Mutating a minibinder against a peptidase M48 domain-containing protein

The surface that this binder covers on its target, a peptidase M48 domain-containing protein, is mostly helical, with some strand and loop, and mixes nonpolar, polar and charged side chains. The binder is a helical protein of 63 residues. All structures and binding changes described here are computed, not measured.

Target sequence: MRGSWKIRIIIGLLIAGYTYWQYNSSKEVNKYTGREQAMALEPQEEIAMGLQSRNQMAQQHGGLYPDESAQQTVDRVGKRLVDSSMAAGSEYVYEFHLLADDQTINAFALPGGQIFITYALFSQLETEDQLAGVLGHEIGHVLGRHSSERIADAGLWEGLAQAGSVGADMGGMIANMGQNKLLTNGRDDELESDDLGIRFMMKAGYDPYQMMQVMEILKASAGPNRVPEHKSTHPDPDNRMEKIEASIQKYKTELGL

Starting binder: METFKERLLRSAREAARNGTGKEIKVALAILLSVISKPELRDDPEYLEVVREVVRAHMASASR

The predicted pose of the binder on its target:
């Protein structure tokens, strides 16, 4: 039985109000970046989630790479980045996993410090500085708490879409707005992780300009399929390279280099 | 052979539809770890799976 349209609007507004209040209640300042973020997970939950997920993630990429020497290189570079930076003081437990997948060029981080690089990517890197760029970027995602923030954002937009459906048949439009916001936030996460990664590299004594070479390797390895023209509305290649250069100059000044 | 995208999305859908709250959180963490990758971030299929897993997560968290 349909209810009064006035009652549906009131219920929709109550759902939206509660959803927004929950989102705002999760806001806190990230003590490593200084940025205020809505966060869906506490650091201990991030750590637990990463530990719980690491074996499944490794299996999806063929398991661990069997050569202990290559894994030891990944461990040494990753540890050097952590130990020389503010990441050393964090609650997180950093583990670096070289995966046997020789087909997928990829690197990624789970919440809490579980960091992965496929052999397909590792084998394309020419220097330890380039490896440091890849791992530093992924450490940046951990310290930036991007997974926790994105889960909170996704919950906000889905809750608002549900409210819009109840009150005014606006759920589809609000869900589309949320998808666009998540994409924008994902691009911002990449830029923040670049900035943090550059700082980690410079503190550890790696050449931060090698991050630009990593970007070129990743571009060349995007595969044979072209990105449609409208997708170029994301941060353009010049903007990302320009921001990397700006981060290097900022940290040269800050660190007296 | 199944591509990384195909494995990712299949696993995530299975978790959303049949998984425990912990399995759903795992799937969500994995999906969001790659949200910025160029080959996925504008892919309508990927984005729809992200929404499906978020809805499942919200439903499991309300219990």
């Amino acid at each position: 039985m349909r209810g009064s349209w006035k009652i549906r609007i009131i219920i929709g507004l109550l759902i939206a109000g509660y959803t927004y209040w929950q989102y705002n209640s999760s806001k806190e300042v990230n003590k490593y970046t200084g940025r205020e973020q809505a966060m869906a997970l506490e650091p201990q939950e991030e750590i637990a989630m990463g530990l719980q997920s690491r074996n499944q993630m490794a299996q999806q990429h063929g398991g661990l790479y069997p050569d202990e020497s290559a894994q030891q290189t990944v461990d040494r570079v990753g540890k050097r980045l952590v130990d020389s930076s503010m990441a050393a003081g964090s609650e997180y437990v950093y583990e670096f996993h070289l995966l046997a997948d020789d087909q997928t060029i990829n690197a990624f981080a789970l919440p809490g410090g579980q960091i992965f690089i496929t052999y397909a990517l590792f084998s394309q890197l020419e220097t330890e500085d380039q490896l440091a760029g890849v791992l530093g970027h992924e450490i940046g995602h951990v310290l930036g708490r991007h997974s926790s923030e994105r889960i909170a954002d996704a919950g906000l937009w889905e809750g608002l879409a549900q409210a819009g459906s109840v009150g005014a048949d606006m759920g589809g439009m609000i869900a589309n707005m949320g998808q666009n916001k998540l994409l924008t936030n994902g691009r911002d996460d990449e830029l923040e992780s670049d900035d943090l990664g550059i700082r980690f590299m410079m503190k550890a004594g790696y050449d931060p300009y090698q991050m630009m070479q990593v970007m070129e390797i990743l571009k060349a390895s995007a595969g044979p399929n072209r990105v449609p023209e409208h997708k170029s509305t994301h941060p353009d290649p010049d903007n990302r390279m320009e921001k990397i250069e700006a981060s290097i100059q900022k940290y040269k000044t800050e660190l007296g280099l | 052979m199944e591509t990384f995208k195909e494995r990712l999305l299949r696993s995530a859908r299975e978790a959303a539809r049949n998984g425990t709250g912990k399995e759903i959180k795992v799937a969500l963490a994995i999906l969001l770890s790659v949200i910025s990758k160029p080959e996925l971030r504008d892919d309508p299929e990927y984005l729809e799976v992200v929404r499906e897993v978020v809805r499942a997560h919200m439903a499991s968290a309300s219990r």

Each mutant is made from and compared with the reference, the best design so far. Residues belong to the binder unless assigned to the target.

As a result of V34Q and R41G, predicted affinity rises greatly. On helix 2, V34 has no steady partner, whereas Q34 grazes target N106 and F108. On helix 3, glycine removes an arginine that brushes target R187, perhaps relieving charge repulsion. Elsewhere, K25 gains a salt bridge to target E45, and I30 meets target L110. Neither mutation can be credited alone, and both enter the reference.

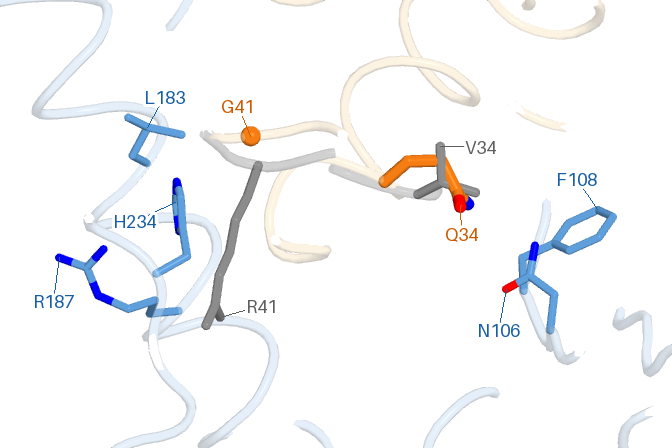
R41G and V34Q, with old side chains gray, new ones orange, and target N106, F108, L183 and R187 blue. In every panel, a dashed line is a polar contact in that particular model; a bond that most other predictions lack is treated as absent in the text.

The A29L/H57V form is predicted to grip the target far less tightly. A29, on helix 2, rests against target P111, while H57, on helix 4, skims target I151. The mutant cannot be placed reliably on the target, so its contacts offer no explanation.

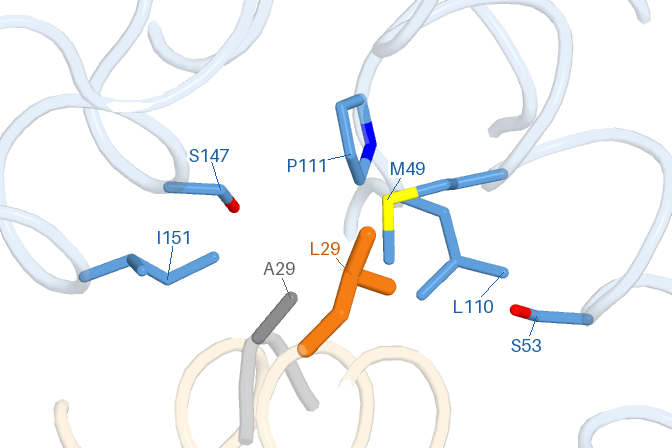
A29L with target M49, L110, P111 and I151.

Consider I35L with S36D. Relative to the reference, computed affinity is sharply lowered. I35, on helix 2, lies against target L182 and L183, but leucine keeps only the latter. In the following loop, aspartate replaces serine's hydrogen bond to target E190 with a negative charge beside that glutamate. Repulsion and poorer packing may both contribute.

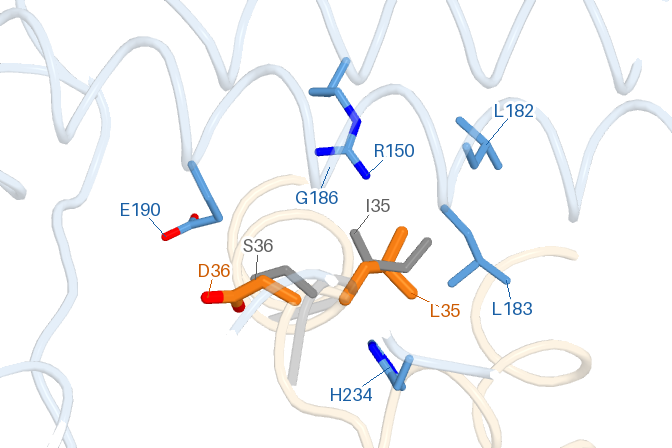
S36D and I35L with target L182, L183 and E190.

S36R with V54G is expected to be detrimental to binding. R36 forms salt bridges with target E138 and E190 and a hydrogen bond with target H141. On helix 4, however, glycine gives up valine's packing against target A154 and E158. Glycine also tends to destabilize helices, so these costs may outweigh the new contacts, although neither mutation is tested alone.

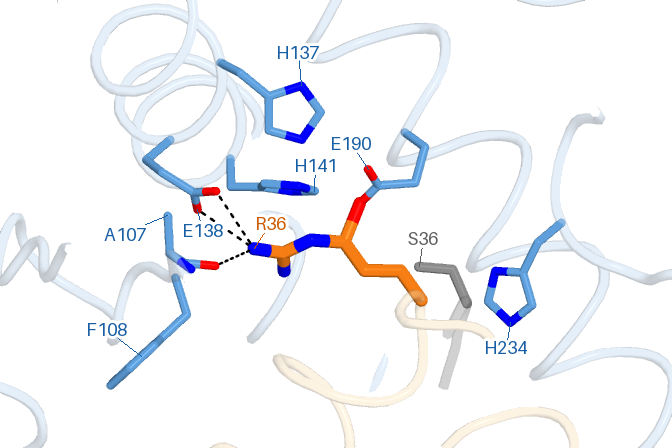
S36R with target A107, E138, H141 and E190.

Mutant K25R/I35L is modelled as a severely compromised binder. On helix 2, arginine retains lysine's salt bridge to target E45, though not its packing there, and L35 this time reaches both target L182 and L183. Such small differences do not explain the loss, but I35L has now appeared in two much weaker mutants, which casts suspicion on it.

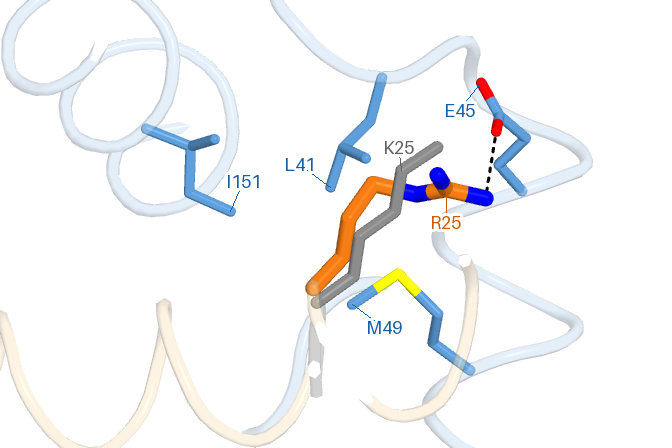
K25R with target L41, E45 and M49.

For R51G, predicted binding is on par with that of the reference. Removing this helix 4 arginine removes its salt bridge to target E158 and its contact with target A175. R55 loses its bridge to the same glutamate. These charge pairs may be worth little, or new packing by F4 against target M57 and Q60 may compensate. The mutation is not kept.

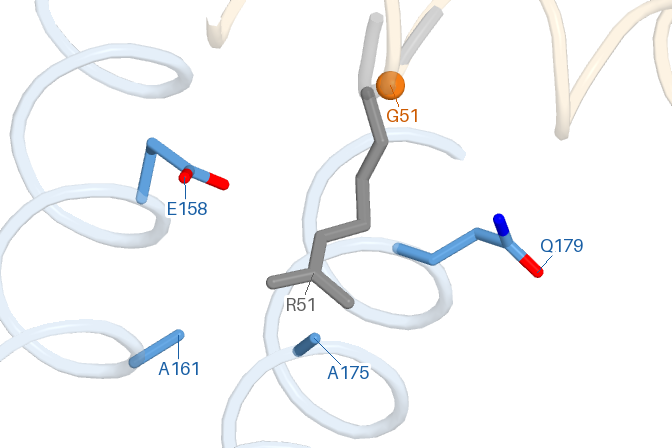
R51G with target E158, A175 and Q179.

As a result of L47F, the binder gains predicted affinity. Leucine at this helix 4 position only just reaches target Q179 and L183, whereas phenylalanine settles against both. The larger ring probably fills space that leucine leaves open. Meanwhile, S36 shifts its hydrogen bond from target E190 to the backbone of target G186. L47F joins V34Q and R41G in the reference.

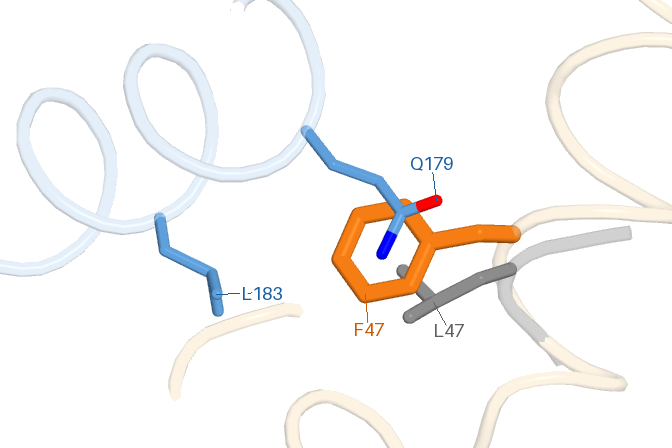
L47F with target Q179 and L183.

The A29V form is predicted to hold the target about as tightly as the reference. Valine keeps alanine's contact with target P111 and adds target M49, but I30 parts from target L110 and I35 from target L183. Gains and losses appear to cancel, and alanine stays.

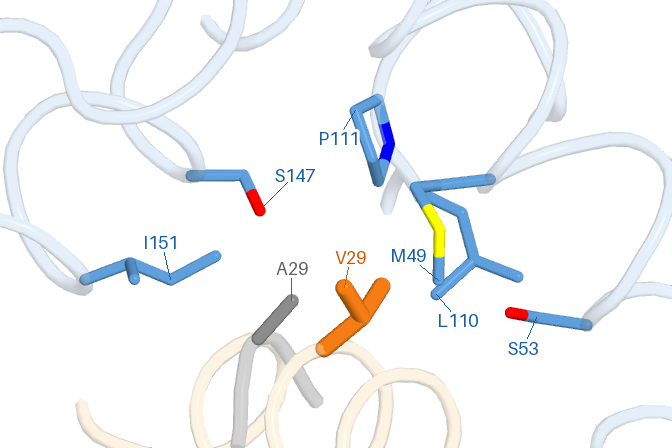
A29V with target M49, L110 and P111.

Consider K25I with F47Y. The computed affinity is lower than that of the reference. Isoleucine trades the salt bridge to target E45 for nonpolar contacts with target L41 and I151. Tyrosine hydrogen-bonds to the backbone of target A175 and Q179 but leaves target L183. Either exchange could be responsible.

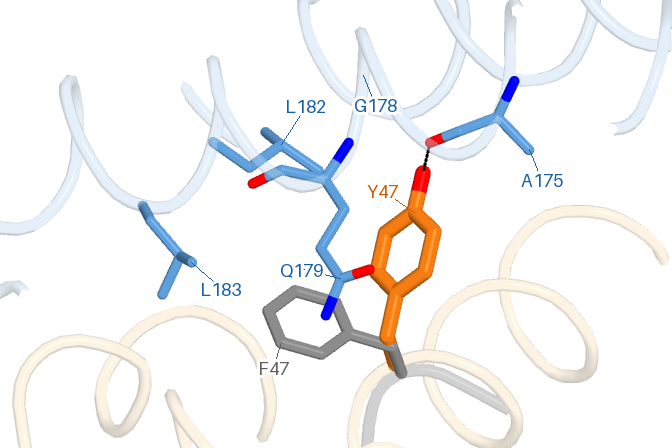
F47Y with target A175, Q179, L182 and L183.

K25L with K37N is expected to impair binding. Like isoleucine, leucine lies against target L41, M49 and I151 and cannot pair with target E45. In the loop, N37 touches target S232 in place of lysine's hydrogen bond to target N106. The new packing seems not to repay the lost polar interactions.

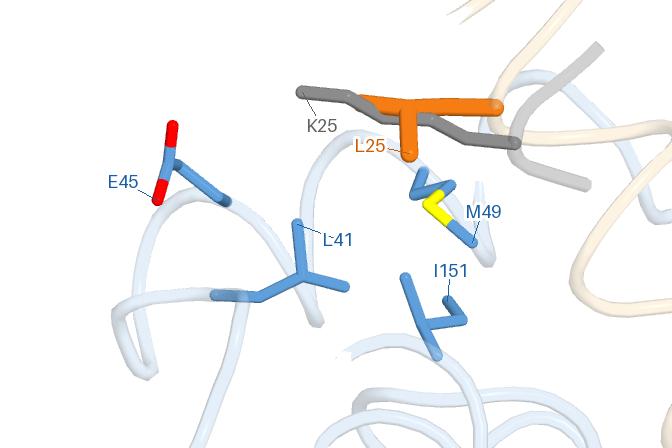
K25L with target L41, E45, M49 and I151.

Mutant R7K/E39D is modelled as roughly equivalent to the reference. On helix 1, lysine preserves arginine's hydrogen bond to the backbone of target Q60. On helix 3, the shorter aspartate loses only a glancing contact with target N225. Both mutations conserve charge and apparently disturb little. Neither is kept.

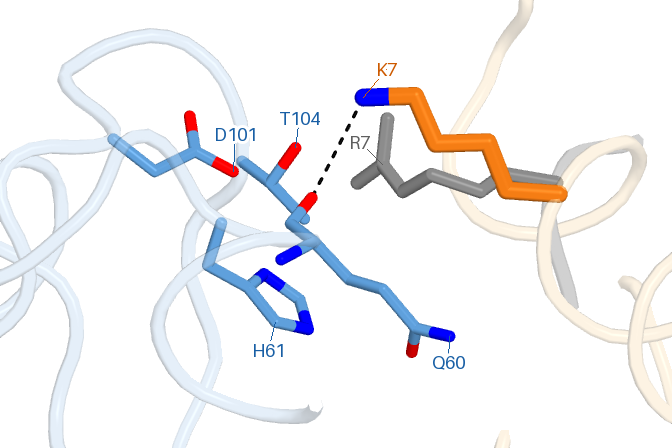
R7K with target Q60, H61, D101 and T104.

For A29Y, predicted binding is much weaker than that of the reference. Tyrosine gives up alanine's contact with target P111 and reaches target L41, M49 and I151. K25 loses its salt bridge, while I30 and I35 lose packing. Valine costs similar packing without harm, so the damage plausibly comes from the ring's bulk and its disruption of the bridge. Crowding would also fit the earlier mutant containing A29L.

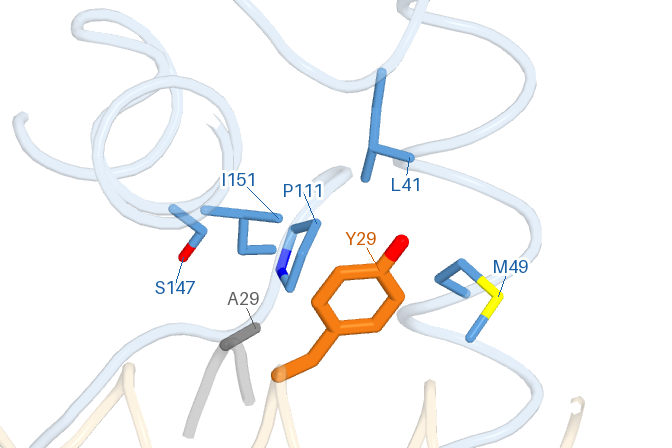
A29Y with target L41, M49, P111 and I151.

As a result of L28F and R55Y, much predicted affinity is lost. In the reference, L28 on helix 2 sits against target I151, and R55 on helix 4 pairs with target E158. No dependable bound arrangement emerges with the two aromatic replacements, leaving the cause unresolved.

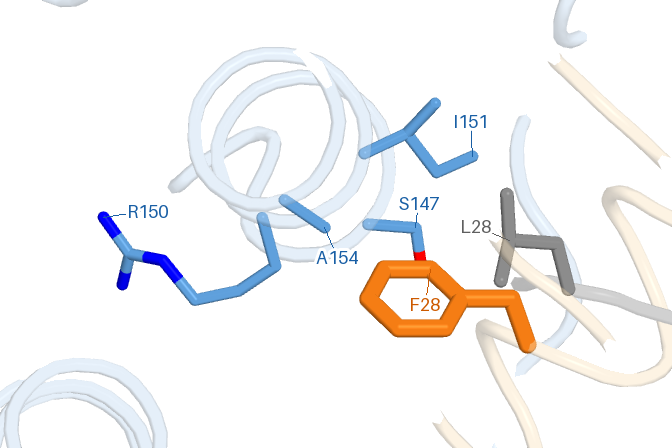
L28F with target S147, R150, I151 and A154.

The R7K/K25H form is predicted to grip the target less tightly. K7 again bonds to the backbone of target Q60, while histidine, mostly uncharged at neutral pH, touches target L41 and M49 without bridging to target E45. Because R7K is tolerated alongside E39D, K25H is the likelier cause.

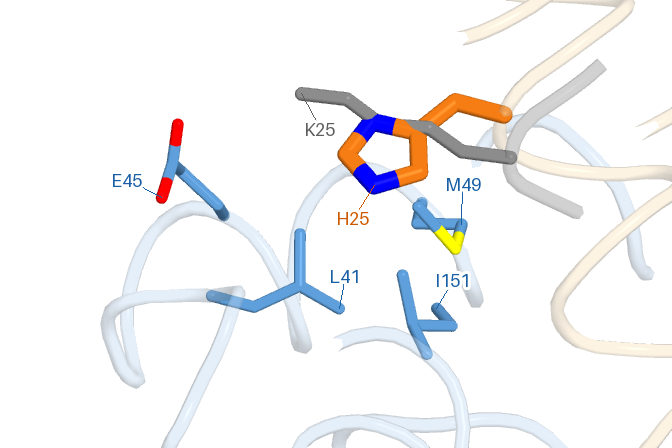
K25H with target L41, E45 and M49.

Consider M58L. Computed affinity is essentially unchanged. On helix 4, leucine leans on target E158 as methionine does, suggesting that either nonpolar side chain serves. H57 gains packing against target I151 without evident benefit, and the reference stands.

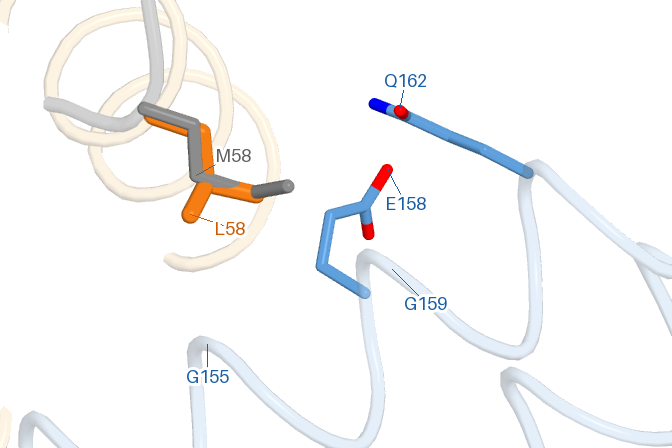
M58L with target G155, E158, G159 and Q162.

The best design overall carries V34Q, R41G and L47F. Its interface is modelled with confidence, and it is predicted to bind far better than the starting binder.

Final binder: METFKERLLRSAREAARNGTGKEIKVALAILLSQISKPELGDDPEYFEVVREVVRAHMASASR

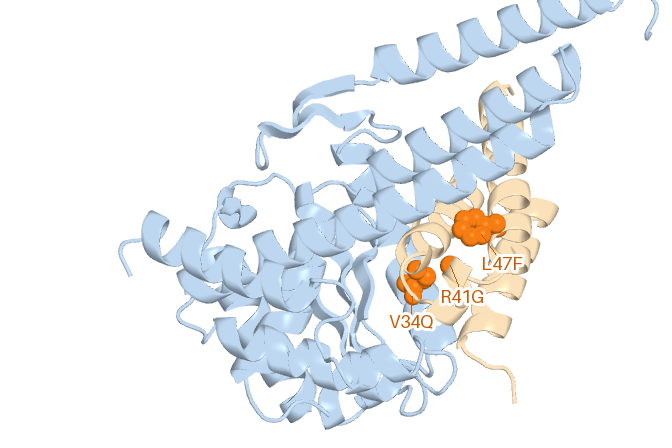
The final complex, with the target pale blue, the binder pale orange, and side chains that differ from the start as orange spheres.

The predictions favor a binder whose helix 2 lays nonpolar side chains along the target: V26 and I30 against target M49, M57 and L110, L28 and L32 against target I151, and I35 against target L182 and L183. Position 29 suits a small residue, alanine or valine, beside target P111. On helix 4, phenylalanine at 47 is the one individually demonstrated gain in predicted binding, and V54 supplies packing against target A154. Glutamine at 34 and glycine at 41 are favored as a pair.

Among polar contacts, the predictions favor keeping K25 opposite target E45, S36 beside target G186 and E190, and K37 near target N106, although this evidence comes from double mutants. Positions 7, 39, 51 and 58 appear more forgiving. The predictions argue most directly against a bulky ring at 29 and, less certainly, against leucine at 35, an uncharged residue at 25, an acid at 36 and glycine at 54.